# Reading a Binder Interface, One Mutant at a Time

The binder in this study, a minibinder of 88 residues, covered a mixed surface on a glutaredoxin family protein from an Actinomycetales bacterium: helix faces, the edge of a strand and the loops between them. Some of that surface was greasy and some strongly acidic. Structures and binding outcomes alike were computed, not measured: the effect of each sequence change was read from how favorably a structure prediction model judged the interface.

Target sequence: MVDESATQDAAAGEDVRIVLYTREDCHLCDVAFAIVEQVSLETGDEFIAVDIDYYPELRERFSDDVPVLAVDGRLVARWRFTAEMLRAALGRE

Starting binder sequence: MSVEERMRRIRETLRELRRVFAEIWRMSPEERRRAVRELRRRRDELRRTMERLFRELEGDFEEHPELHMYRVTFEMKMRRLEEIIAAQ

Folding the sequences together gives this model.
Amino acid sequence: MVDESATQDAAAGEDVRIVLYTREDCHLCDVAFAIVEQVSLETGDEFIAVDIDYYPELRERFSDDVPVLAVDGRLVARWRFTAEMLRAALGRE
Amino acid sequence: MSVEERMRRIRETLRELRRVFAEIWRMSPEERRRAVRELRRRRDELRRTMERLFRELEGDFEEHPELHMYRVTFEMKMRRLEEIIAAQ
């Protein structure tokens, strides 16, 4: 992931395993956010949301792909995913 | 106060917001209804605290791009909290 180290560096100092790449006025992003928050509370794994429009490389890479879910630096899913998919990626089956 | 200390306070405020959601997660519908006044109070305090911190850091976003991530995360979480409170 080209910009993974830059966004993870910005979140450095915390054990943030979950990154949700998002943008404003994005219905699918709002749906994805609710799923991520629910699982984060359930498992104790912290997350951050990254608005791709603030980062030219992310904007270029993820232009129409948001929401993009990453766990532990790996892209796991885009557009739609379930709580079960996120739990599996976290190792919280 | 330094930029680093203000950023630490931002992270502490996000942790408090996380605790609010954890508490809501464990509440029954009836408990949520009874807690609405307290949830509004905590929402308002969180909003005031975070708005002050971001205002104090307004000139620092260019050198500290992670502030965008904190702000976006906070705003999305607060929007959801508003929805939960309004639904009661």
């Amino acid at each position: 992931m080209v910009d993974e180290s830059a966004t993870q560096d910005a979140a450095a100092g915390e054990d943030v395993r979950i990154v949700l790449y998002t943008r404003e006025d994005c219905h699918l992003c709002d749906v994805a956010f609710a799923i991520v928050e629910q699982v984060s509370l359930e498992t104790g794994d912290e997350f951050i949301a990254v608005d791709i429009d603030y980062y030219p490389e992310l904007r270029e890479r993820f232009s129409d792909d948001v929401p993009v879910l990453a766990v532990d630096g790996r892209l796991v899913a885009r557009w739609r995913f379930t709580a079960e998919m996120l739990r599996a990626a976290l190792g919280r089956e | 106060m330094s930029v680093e200390e203000r950023m630490r306070r931002i992270r502490e405020t996000l942790r408090e917001l996380r605790r609010v959601f954890a508490e809501i997660w464990r509440m029954s519908p009836e408990e949520r209804r009874r807690a609405v006044r307290e949830l509004r109070r905590r929402r308002d305090e969180l909003r005031r605290t975070m708005e002050r911190l971001f205002r104090e850091l307004e000139g620092d976003f260019e050198e500290h791009p992670e502030l965008h991530m904190y702000r976006v995360t906070f705003e999305m979480k607060m929007r959801r909290l508003e929805e939960i409170i309004a639904a009661q």

On the target, Ala10, Ala11, Ile48 and Val50 formed a nonpolar patch, with Phe33 and Phe47 offering aromatic surface nearby. Asp30, Glu37, Glu46 and Asp51 supplied negative charge. The binder met this surface with two of its helices. Helix 1 contributed Arg18, Phe21 and Trp25, while helix 3 ran from Pro65 to Arg80 and made most of the contacts.

Each mutant below was built on the working design, meaning the best binder so far, and was compared with it. Most carried two substitutions, so an outcome belongs to the pair unless another mutant separates them.

## 1. P65A + R79Y

Both substitutions fell in helix 3. In the starting binder, the backbone of Pro65 hydrogen-bonded to target Tyr55, and Arg79 formed a salt bridge with target Asp30.

Bearing the P65A + R79Y substitutions, the binder was predicted to bind the target far less strongly. The starting binder remained the working design.

No reliable placement was predicted for Ala65 or Tyr79, so their contacts cannot be described. One likely factor is that tyrosine lacks the positive charge that arginine had offered to Asp30.

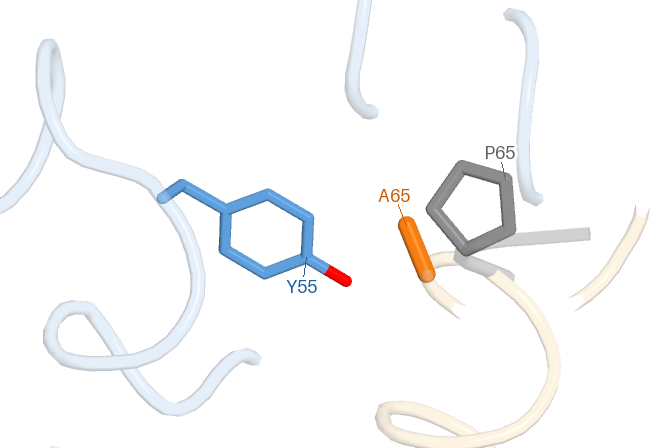
Close-up of P65A, laid onto the earlier design's pose, with the old side chain in gray, the new one in orange and target residue Tyr55 in blue. Only one of the repeated predictions is pictured each time, with dashes for its possible hydrogen bonds; the text goes by what most predictions agree on, which may be fewer bonds.

## 2. W25Y + M69S

Trp25, in helix 1, lay against target Gln38. Met69, in helix 3, was buried against Ala10, Ala11, Ile48 and Val50 of the target.

In the event of W25Y + M69S, affinity for the target would probably increase, and by a large margin. This mutant became the working design.

Tyr25 made only slight contact with target Leu41 and Glu42. Ser69 hydrogen-bonded to the backbone of Ala10 and to Tyr55, while still touching Ile48 and Val50. Elsewhere, binder Arg18 now rested on Glu46 and binder Tyr70 on Ile48. Serine can form hydrogen bonds that methionine's side chain cannot, which may have helped, though the pair was not separated.

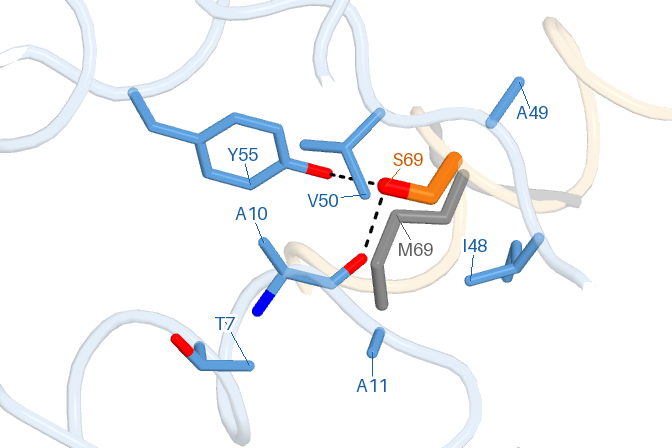
Close-up of M69S, with target residues Thr7, Ala10, Ala11, Ile48, Ala49, Val50 and Tyr55.

## 3. S69T + M76K

Ser69 held the contacts just described. Met76, one helix-3 position among several facing the target's aromatic surface, lay against Phe33.

Annotation // S69T + M76K // probably a much worse binder. The working design was unchanged.

Thr69 kept the hydrogen bond to Tyr55 and the contact with Ile48, but lost the backbone of Ala10 and the contact with Val50. Lys76 touched Thr22 and Phe33. Arg18 lost its hydrogen bond to Ser40, and Tyr70 its contact with Ile48. A charged lysine was probably a poorer neighbor for nonpolar Phe33 than methionine, but the threonine may have contributed too.

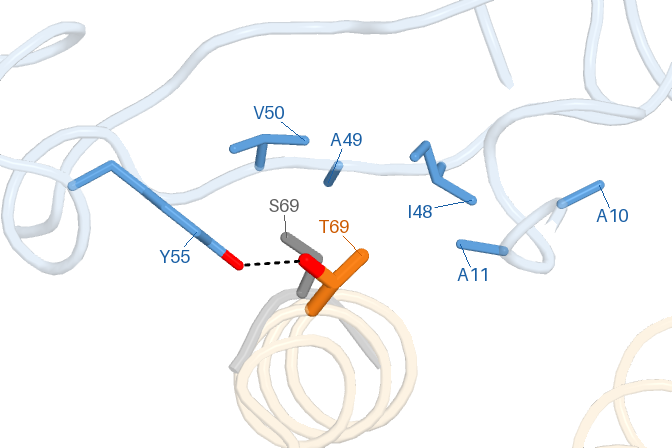
Close-up of S69T, with target residues Ala10, Ala11, Ile48, Ala49, Val50 and Tyr55.

## 4. S69L + T73F

Ser69 was changed again, this time with Thr73, which touched target Ile48 and hydrogen-bonded to the backbone of Ala49.

The effect of S69L + T73F on binding was predicted to be strongly negative. The working design stayed in place.

Neither new side chain received a dependable placement. Leucine and phenylalanine have no side-chain group able to form the hydrogen bonds that serine and threonine had made, which is a plausible reason for the loss.

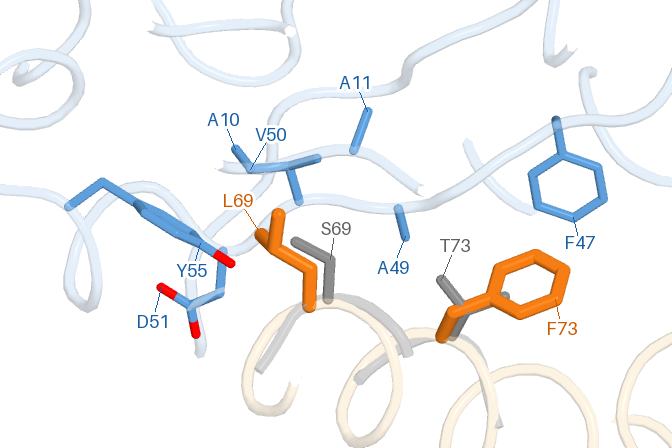
Close-up of S69L and T73F, laid onto the earlier design's pose, with target residues Ala10, Ala11, Phe47, Ala49, Val50, Asp51 and Tyr55.

## 5. V72R + R79K

Val72, in helix 3, touched target Asp51. Arg79 had no steady target contact in the working design, having lost the salt bridge seen at the start.

Bearing the V72R + R79K substitutions, the binder was predicted to bind the target more strongly. It became the working design.

Arg72 hydrogen-bonded to Thr22 and to the backbone of Arg23, and also lay against Ala49 and Asp51. Lys79 formed a salt bridge with Asp30. Contacts also appeared between binder Arg18 and Leu41, Glu66 and Ala12, and His68 and Tyr55. Positive side chains close to Asp51 and Asp30 probably suited this acidic edge, although the two changes cannot be credited separately.

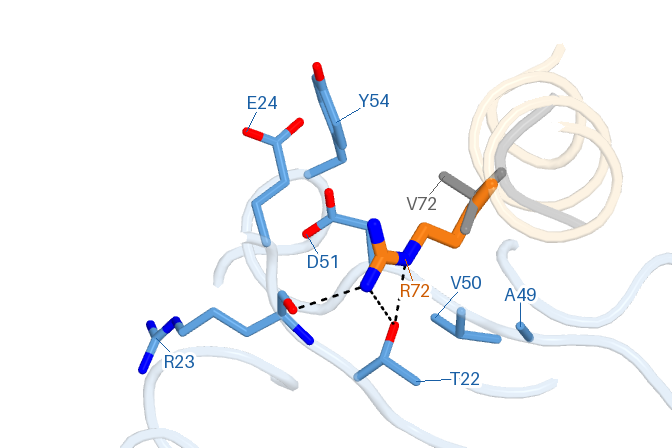
Close-up of V72R, with target residues Thr22, Arg23, Glu24, Ala49, Val50, Asp51 and Tyr54.

## 6. R18K + R72Y

Arg18, in helix 1, hydrogen-bonded to Ser40 and to its backbone, and rested on Leu41. Arg72 held the contacts gained in the previous mutant.

In the event of R18K + R72Y, affinity for the target would probably decrease. The working design was kept.

Lys18 hydrogen-bonded to the backbones of Ser40, Gly44 and Asp45, so it remained well engaged. Tyr72 kept the hydrogen bond to Thr22 but lost the one to the backbone of Arg23. Lys77 also lost a salt bridge with Glu37. The missing positive charge at position 72, near Asp51, may explain part of the decline.

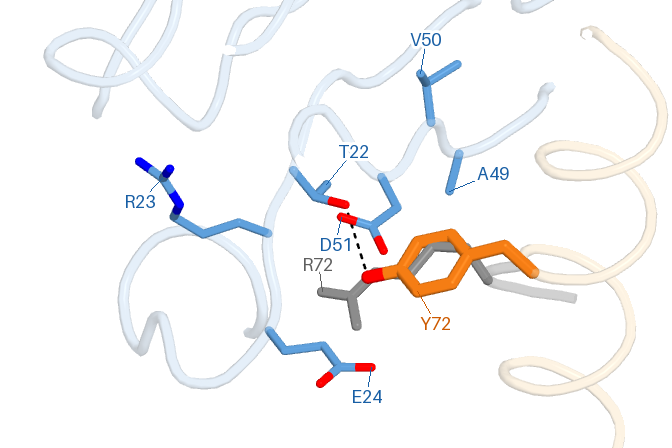
Close-up of R72Y, with target residues Thr22, Arg23, Glu24, Ala49, Val50 and Asp51.

## 7. R18L + H68K

Arg18 still held Ser40 and Leu41. His68, in helix 3, lay against target Tyr54 and Tyr55.

Annotation // R18L + H68K // probably a much worse binder. The working design did not change.

Leu18 made only faint contact with Ser40, Leu41 and Glu46, whereas Lys68 still touched both tyrosines. Binder Arg15 gained a salt bridge with Glu46, but Ser69 lost its hydrogen bond to the backbone of Ala10 and its contact with Ile48. These contacts do not clearly explain so large a drop.

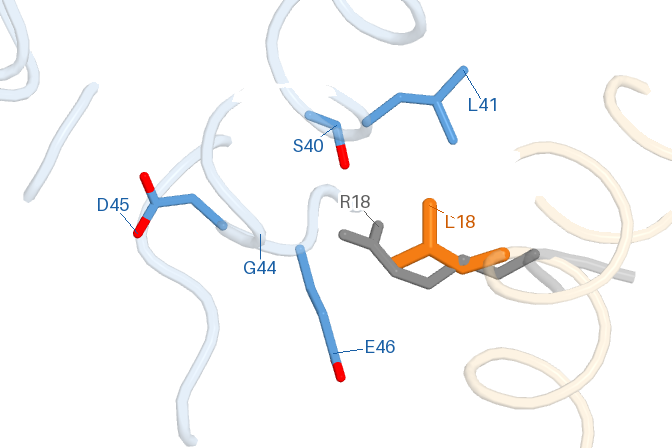
Close-up of R18L, with target residues Ser40, Leu41, Gly44, Asp45 and Glu46.

## 8. F21L + M76A

Phe21, in helix 1, packed against target Glu37 and Leu41. Met76 touched Thr22 and Phe33.

The effect of F21L + M76A on binding was predicted to be strongly negative. The working design was retained.

Leu21 kept Leu41 but lost Glu37; Ala76 kept Phe33 but lost Thr22. Arg18 gained a salt bridge with Glu46, while Pro65 lost its backbone hydrogen bond to Tyr55. Both new side chains were smaller than the old ones, and the reduced contact surface probably mattered.

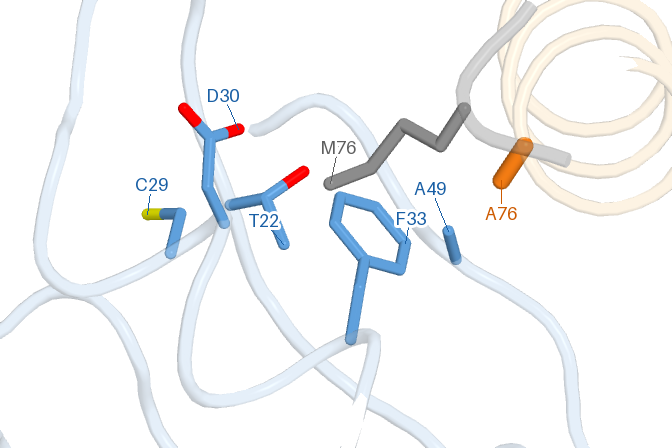
Close-up of M76A, with target residues Thr22, Cys29, Asp30, Phe33 and Ala49.

## 9. E66V + M76Q

Glu66, near the start of helix 3, shared a backbone-to-backbone hydrogen bond with target Asp9 and touched Ala12. Met76 again lay on Thr22 and Phe33.

Bearing the E66V + M76Q substitutions, the binder was predicted to bind the target less strongly. The working design stood.

Val66 preserved the backbone hydrogen bond and reached Ala10 and Ala11. Gln76 hydrogen-bonded to Asp30 and kept Phe33, but lost Thr22. Glutamine is more polar than methionine, perhaps a disadvantage beside Phe33, though the pair leaves this unproven.

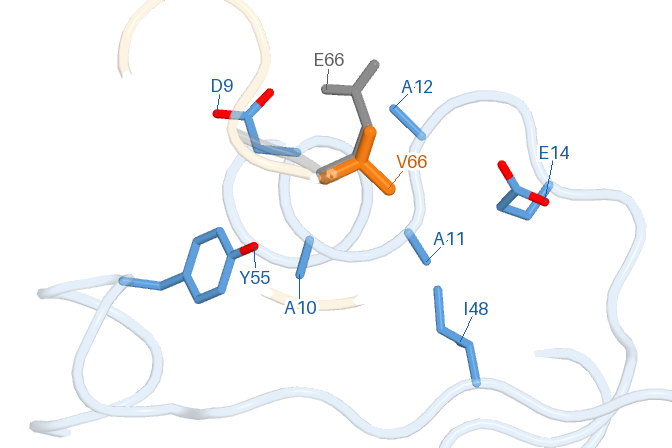
Close-up of E66V, with target residues Asp9, Ala10, Ala11, Ala12, Glu14, Ile48 and Tyr55.

## 10. R18I + P65S

Arg18 held Ser40 and Leu41 as before. Pro65 touched target Asp9, and its backbone hydrogen-bonded to Tyr55.

In the event of R18I + P65S, affinity for the target would probably stay about where it was. With no gain predicted, the working design was not replaced.

Ile18 made only faint contact with Leu41, while the backbone of Ser65 retained the hydrogen bond to Tyr55. Ser69 exchanged its hydrogen bond to the backbone of Ala10 for one to the backbone of Ala11. The contacts do not show why losing Arg18's hydrogen bonds cost so little here.

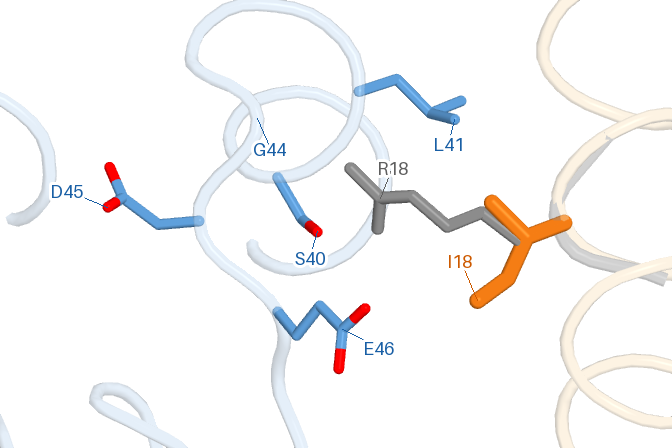
Close-up of R18I, with target residues Ser40, Leu41, Gly44, Asp45 and Glu46.

## 11. Y70H + M76A

Tyr70, in helix 3, lay against target Ile48. Met76 was once more in contact with Thr22 and Phe33.

Annotation // Y70H + M76A // probably a much worse binder. The working design was unaltered.

His70 made only slight contact with Ile48, and Ala76 touched Phe33 alone. Ser69 also lost its hydrogen bond to the backbone of Ala10. Alanine's small size probably left less contact at position 76, but the histidine could share the blame.

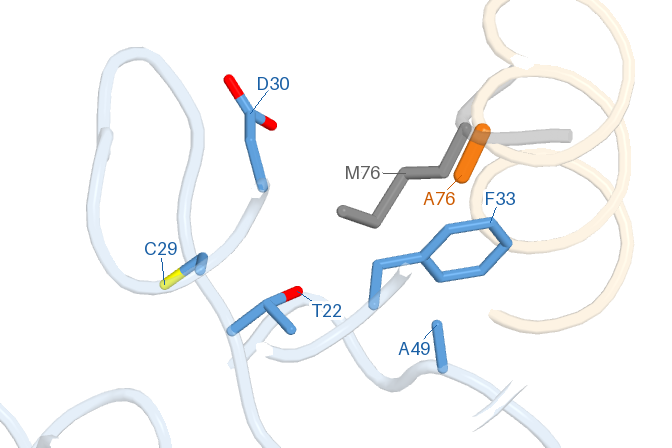
Close-up of M76A in the mutant that also carried Y70H, with target residues Thr22, Cys29, Asp30, Phe33 and Ala49.

## 12. R18Y + R72E

Arg18 and Arg72 both made hydrogen bonds in the working design: the former to Ser40 and its backbone, the latter to Thr22 and the backbone of Arg23.

The effect of R18Y + R72E on binding was predicted to be strongly negative. The working design carried on.

Tyr18 kept a hydrogen bond to the backbone of Ser40 and lay against Ser40, Leu41, Gly44 and Glu46. Glu72 lost Arg72's contacts and sat near Asp51. Repulsion between those two negative charges is a likely contributor.

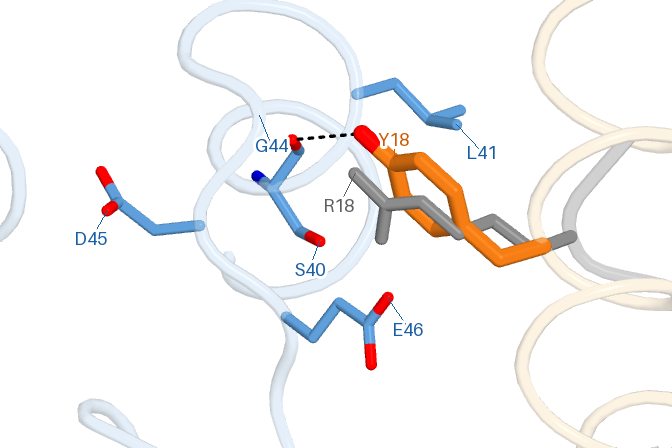
Close-up of R18Y, with target residues Ser40, Leu41, Gly44, Asp45 and Glu46.

## 13. F21R + R80K

Phe21 packed against Glu37 and Leu41. Arg80, near the end of helix 3, touched Phe33 and formed a salt bridge with Glu37.

Bearing the F21R + R80K substitutions, the binder was predicted to bind the target with about the same strength. The working design was kept.

Arg21 formed a salt bridge with Glu37 and still touched Leu41, while Lys80 made only faint contact with Phe33 and Glu37. Lys77 lost its own salt bridge with Glu37. The new charge pairing at position 21 may have offset the losses.

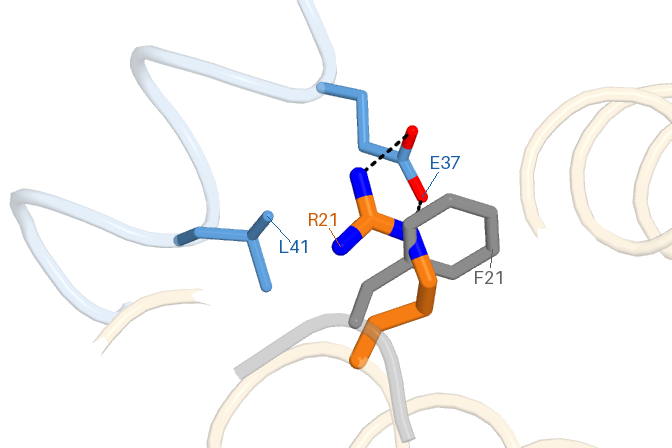
Close-up of F21R, with target residues Glu37 and Leu41.

## 14. T49I + E66L

Thr49, in helix 2, had no steady target contact. Glu66 had its backbone hydrogen bond with Asp9 and its contact with Ala12.

In the event of T49I + E66L, affinity for the target would probably increase. This mutant became the working design.

Ile49 still made no steady target contact. Leu66 gave up the earlier contacts and lay against Ala11 and Glu14. Nonpolar leucine probably suited Ala11 better than charged glutamate did, though an indirect benefit from Ile49 cannot be excluded.

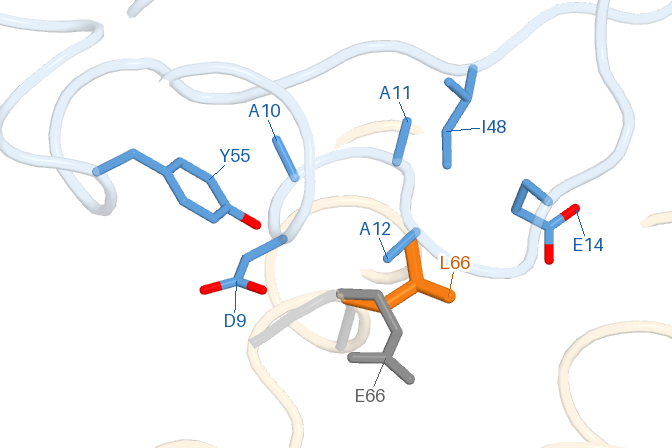
Close-up of E66L, with target residues Asp9, Ala10, Ala11, Ala12, Glu14, Ile48 and Tyr55.

## 15. R11E + M76Q

Arg11, in helix 1, made faint contact with target Glu14. Met76 now lay against Thr22, Cys29 and Phe33.

Annotation // R11E + M76Q // probably a much worse binder. The working design remained.

Glu11 had no steady target contact. Gln76 hydrogen-bonded to Asp30 and kept Phe33, but lost Thr22 and Cys29. Ser69 lost its hydrogen bond to Tyr55. Replacing methionine with a more polar side chain probably weakened the nonpolar contact, while the charge reversal at position 11 may also have hurt.

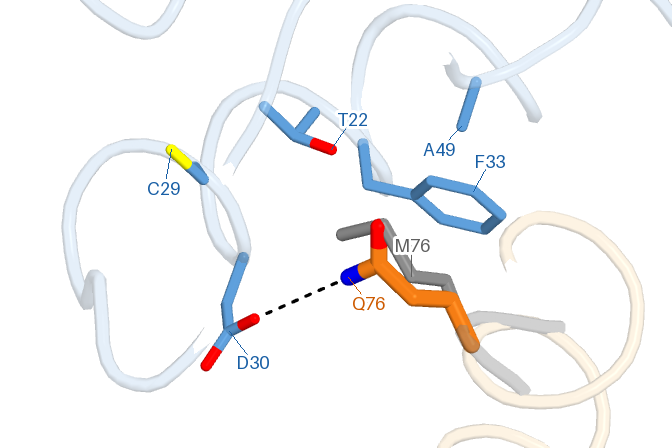
Close-up of M76Q, with target residues Thr22, Cys29, Asp30, Phe33 and Ala49.

## 16. L66E + R72L

Leu66 lay against Ala11 and Glu14. Arg72 hydrogen-bonded to Thr22 and the backbone of Arg23, and touched Glu24, Ala49 and Asp51.

The effect of L66E + R72L on binding was predicted to be strongly negative. The working design was left as it stood.

Glu66 made only faint contacts with Ala10, Ala11, Gly13 and Tyr55. Leu72 kept Ala49 and Asp51 but made no hydrogen bonds. Leucine's lack of charge and hydrogen-bonding groups probably counted against it at position 72, while restoring glutamate at 66 may have added to the loss.

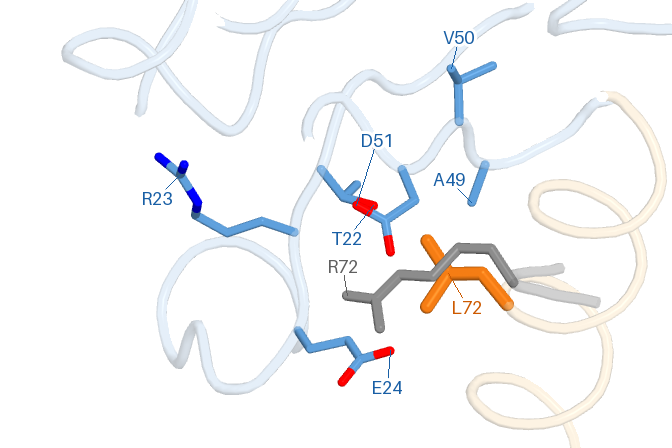
Close-up of R72L, with target residues Thr22, Arg23, Glu24, Ala49, Val50 and Asp51.

## The final design

The best design overall was the T49I + E66L mutant, which also carried W25Y, M69S, V72R and R79K from earlier steps. It was predicted to bind far more strongly than the starting binder.

Final binder sequence: MSVEERMRRIRETLRELRRVFAEIYRMSPEERRRAVRELRRRRDELRRIMERLFRELEGDFEEHPLLHSYRRTFEMKMKRLEEIIAAQ

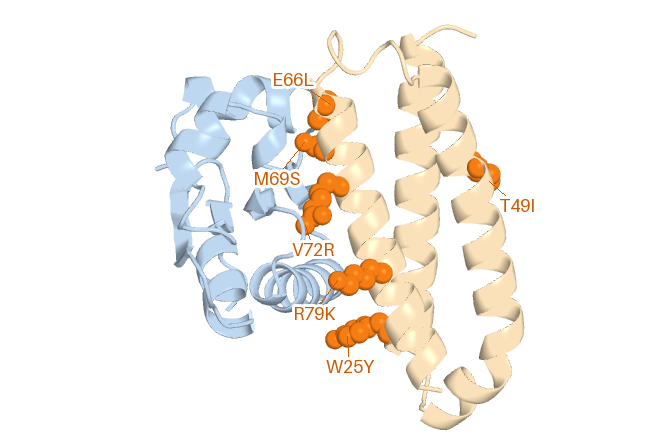
The whole final complex, with the target in pale blue, the binder in pale orange and the side chains that differ from the start shown as orange spheres.

## What this target wants from a binder

The predictions favored a helix 3 that matched its chemistry to each part of the surface. At position 69, small, polar serine did best, hydrogen-bonding to the backbone of Ala10 and to Tyr55; mutants with threonine or leucine there fared much worse, though each had a partner change. Thr73 likewise held the backbone of Ala49, and its one replacement, phenylalanine, came in a failing pair.

Position 76 favored methionine, a long nonpolar side chain against Thr22, Cys29 and Phe33. Every mutant with lysine, alanine or glutamine there was predicted to be worse, whatever the partner.

Near the acidic edge, the predictions favored positive charge. Arginine at position 72 was preferred to valine, tyrosine, glutamate and leucine, always within pairs, and glutamate near Asp51 is best avoided. At position 79, lysine paired with Asp30 in the final model, whereas tyrosine appeared in a much weaker mutant.

Leucine was the favored choice at position 66, beside Ala11 and Glu14, but valine appeared in a weaker pair, so being nonpolar may not be enough. In helix 1, position 21 seemed to want a side chain large enough to reach both Glu37 and Leu41, as phenylalanine and arginine did. Position 18 was harder to read: arginine was retained, yet isoleucine appeared in a neutral pair while lysine, leucine and tyrosine appeared in weaker ones. Testing these substitutions singly would show which of them truly carry the predicted effects.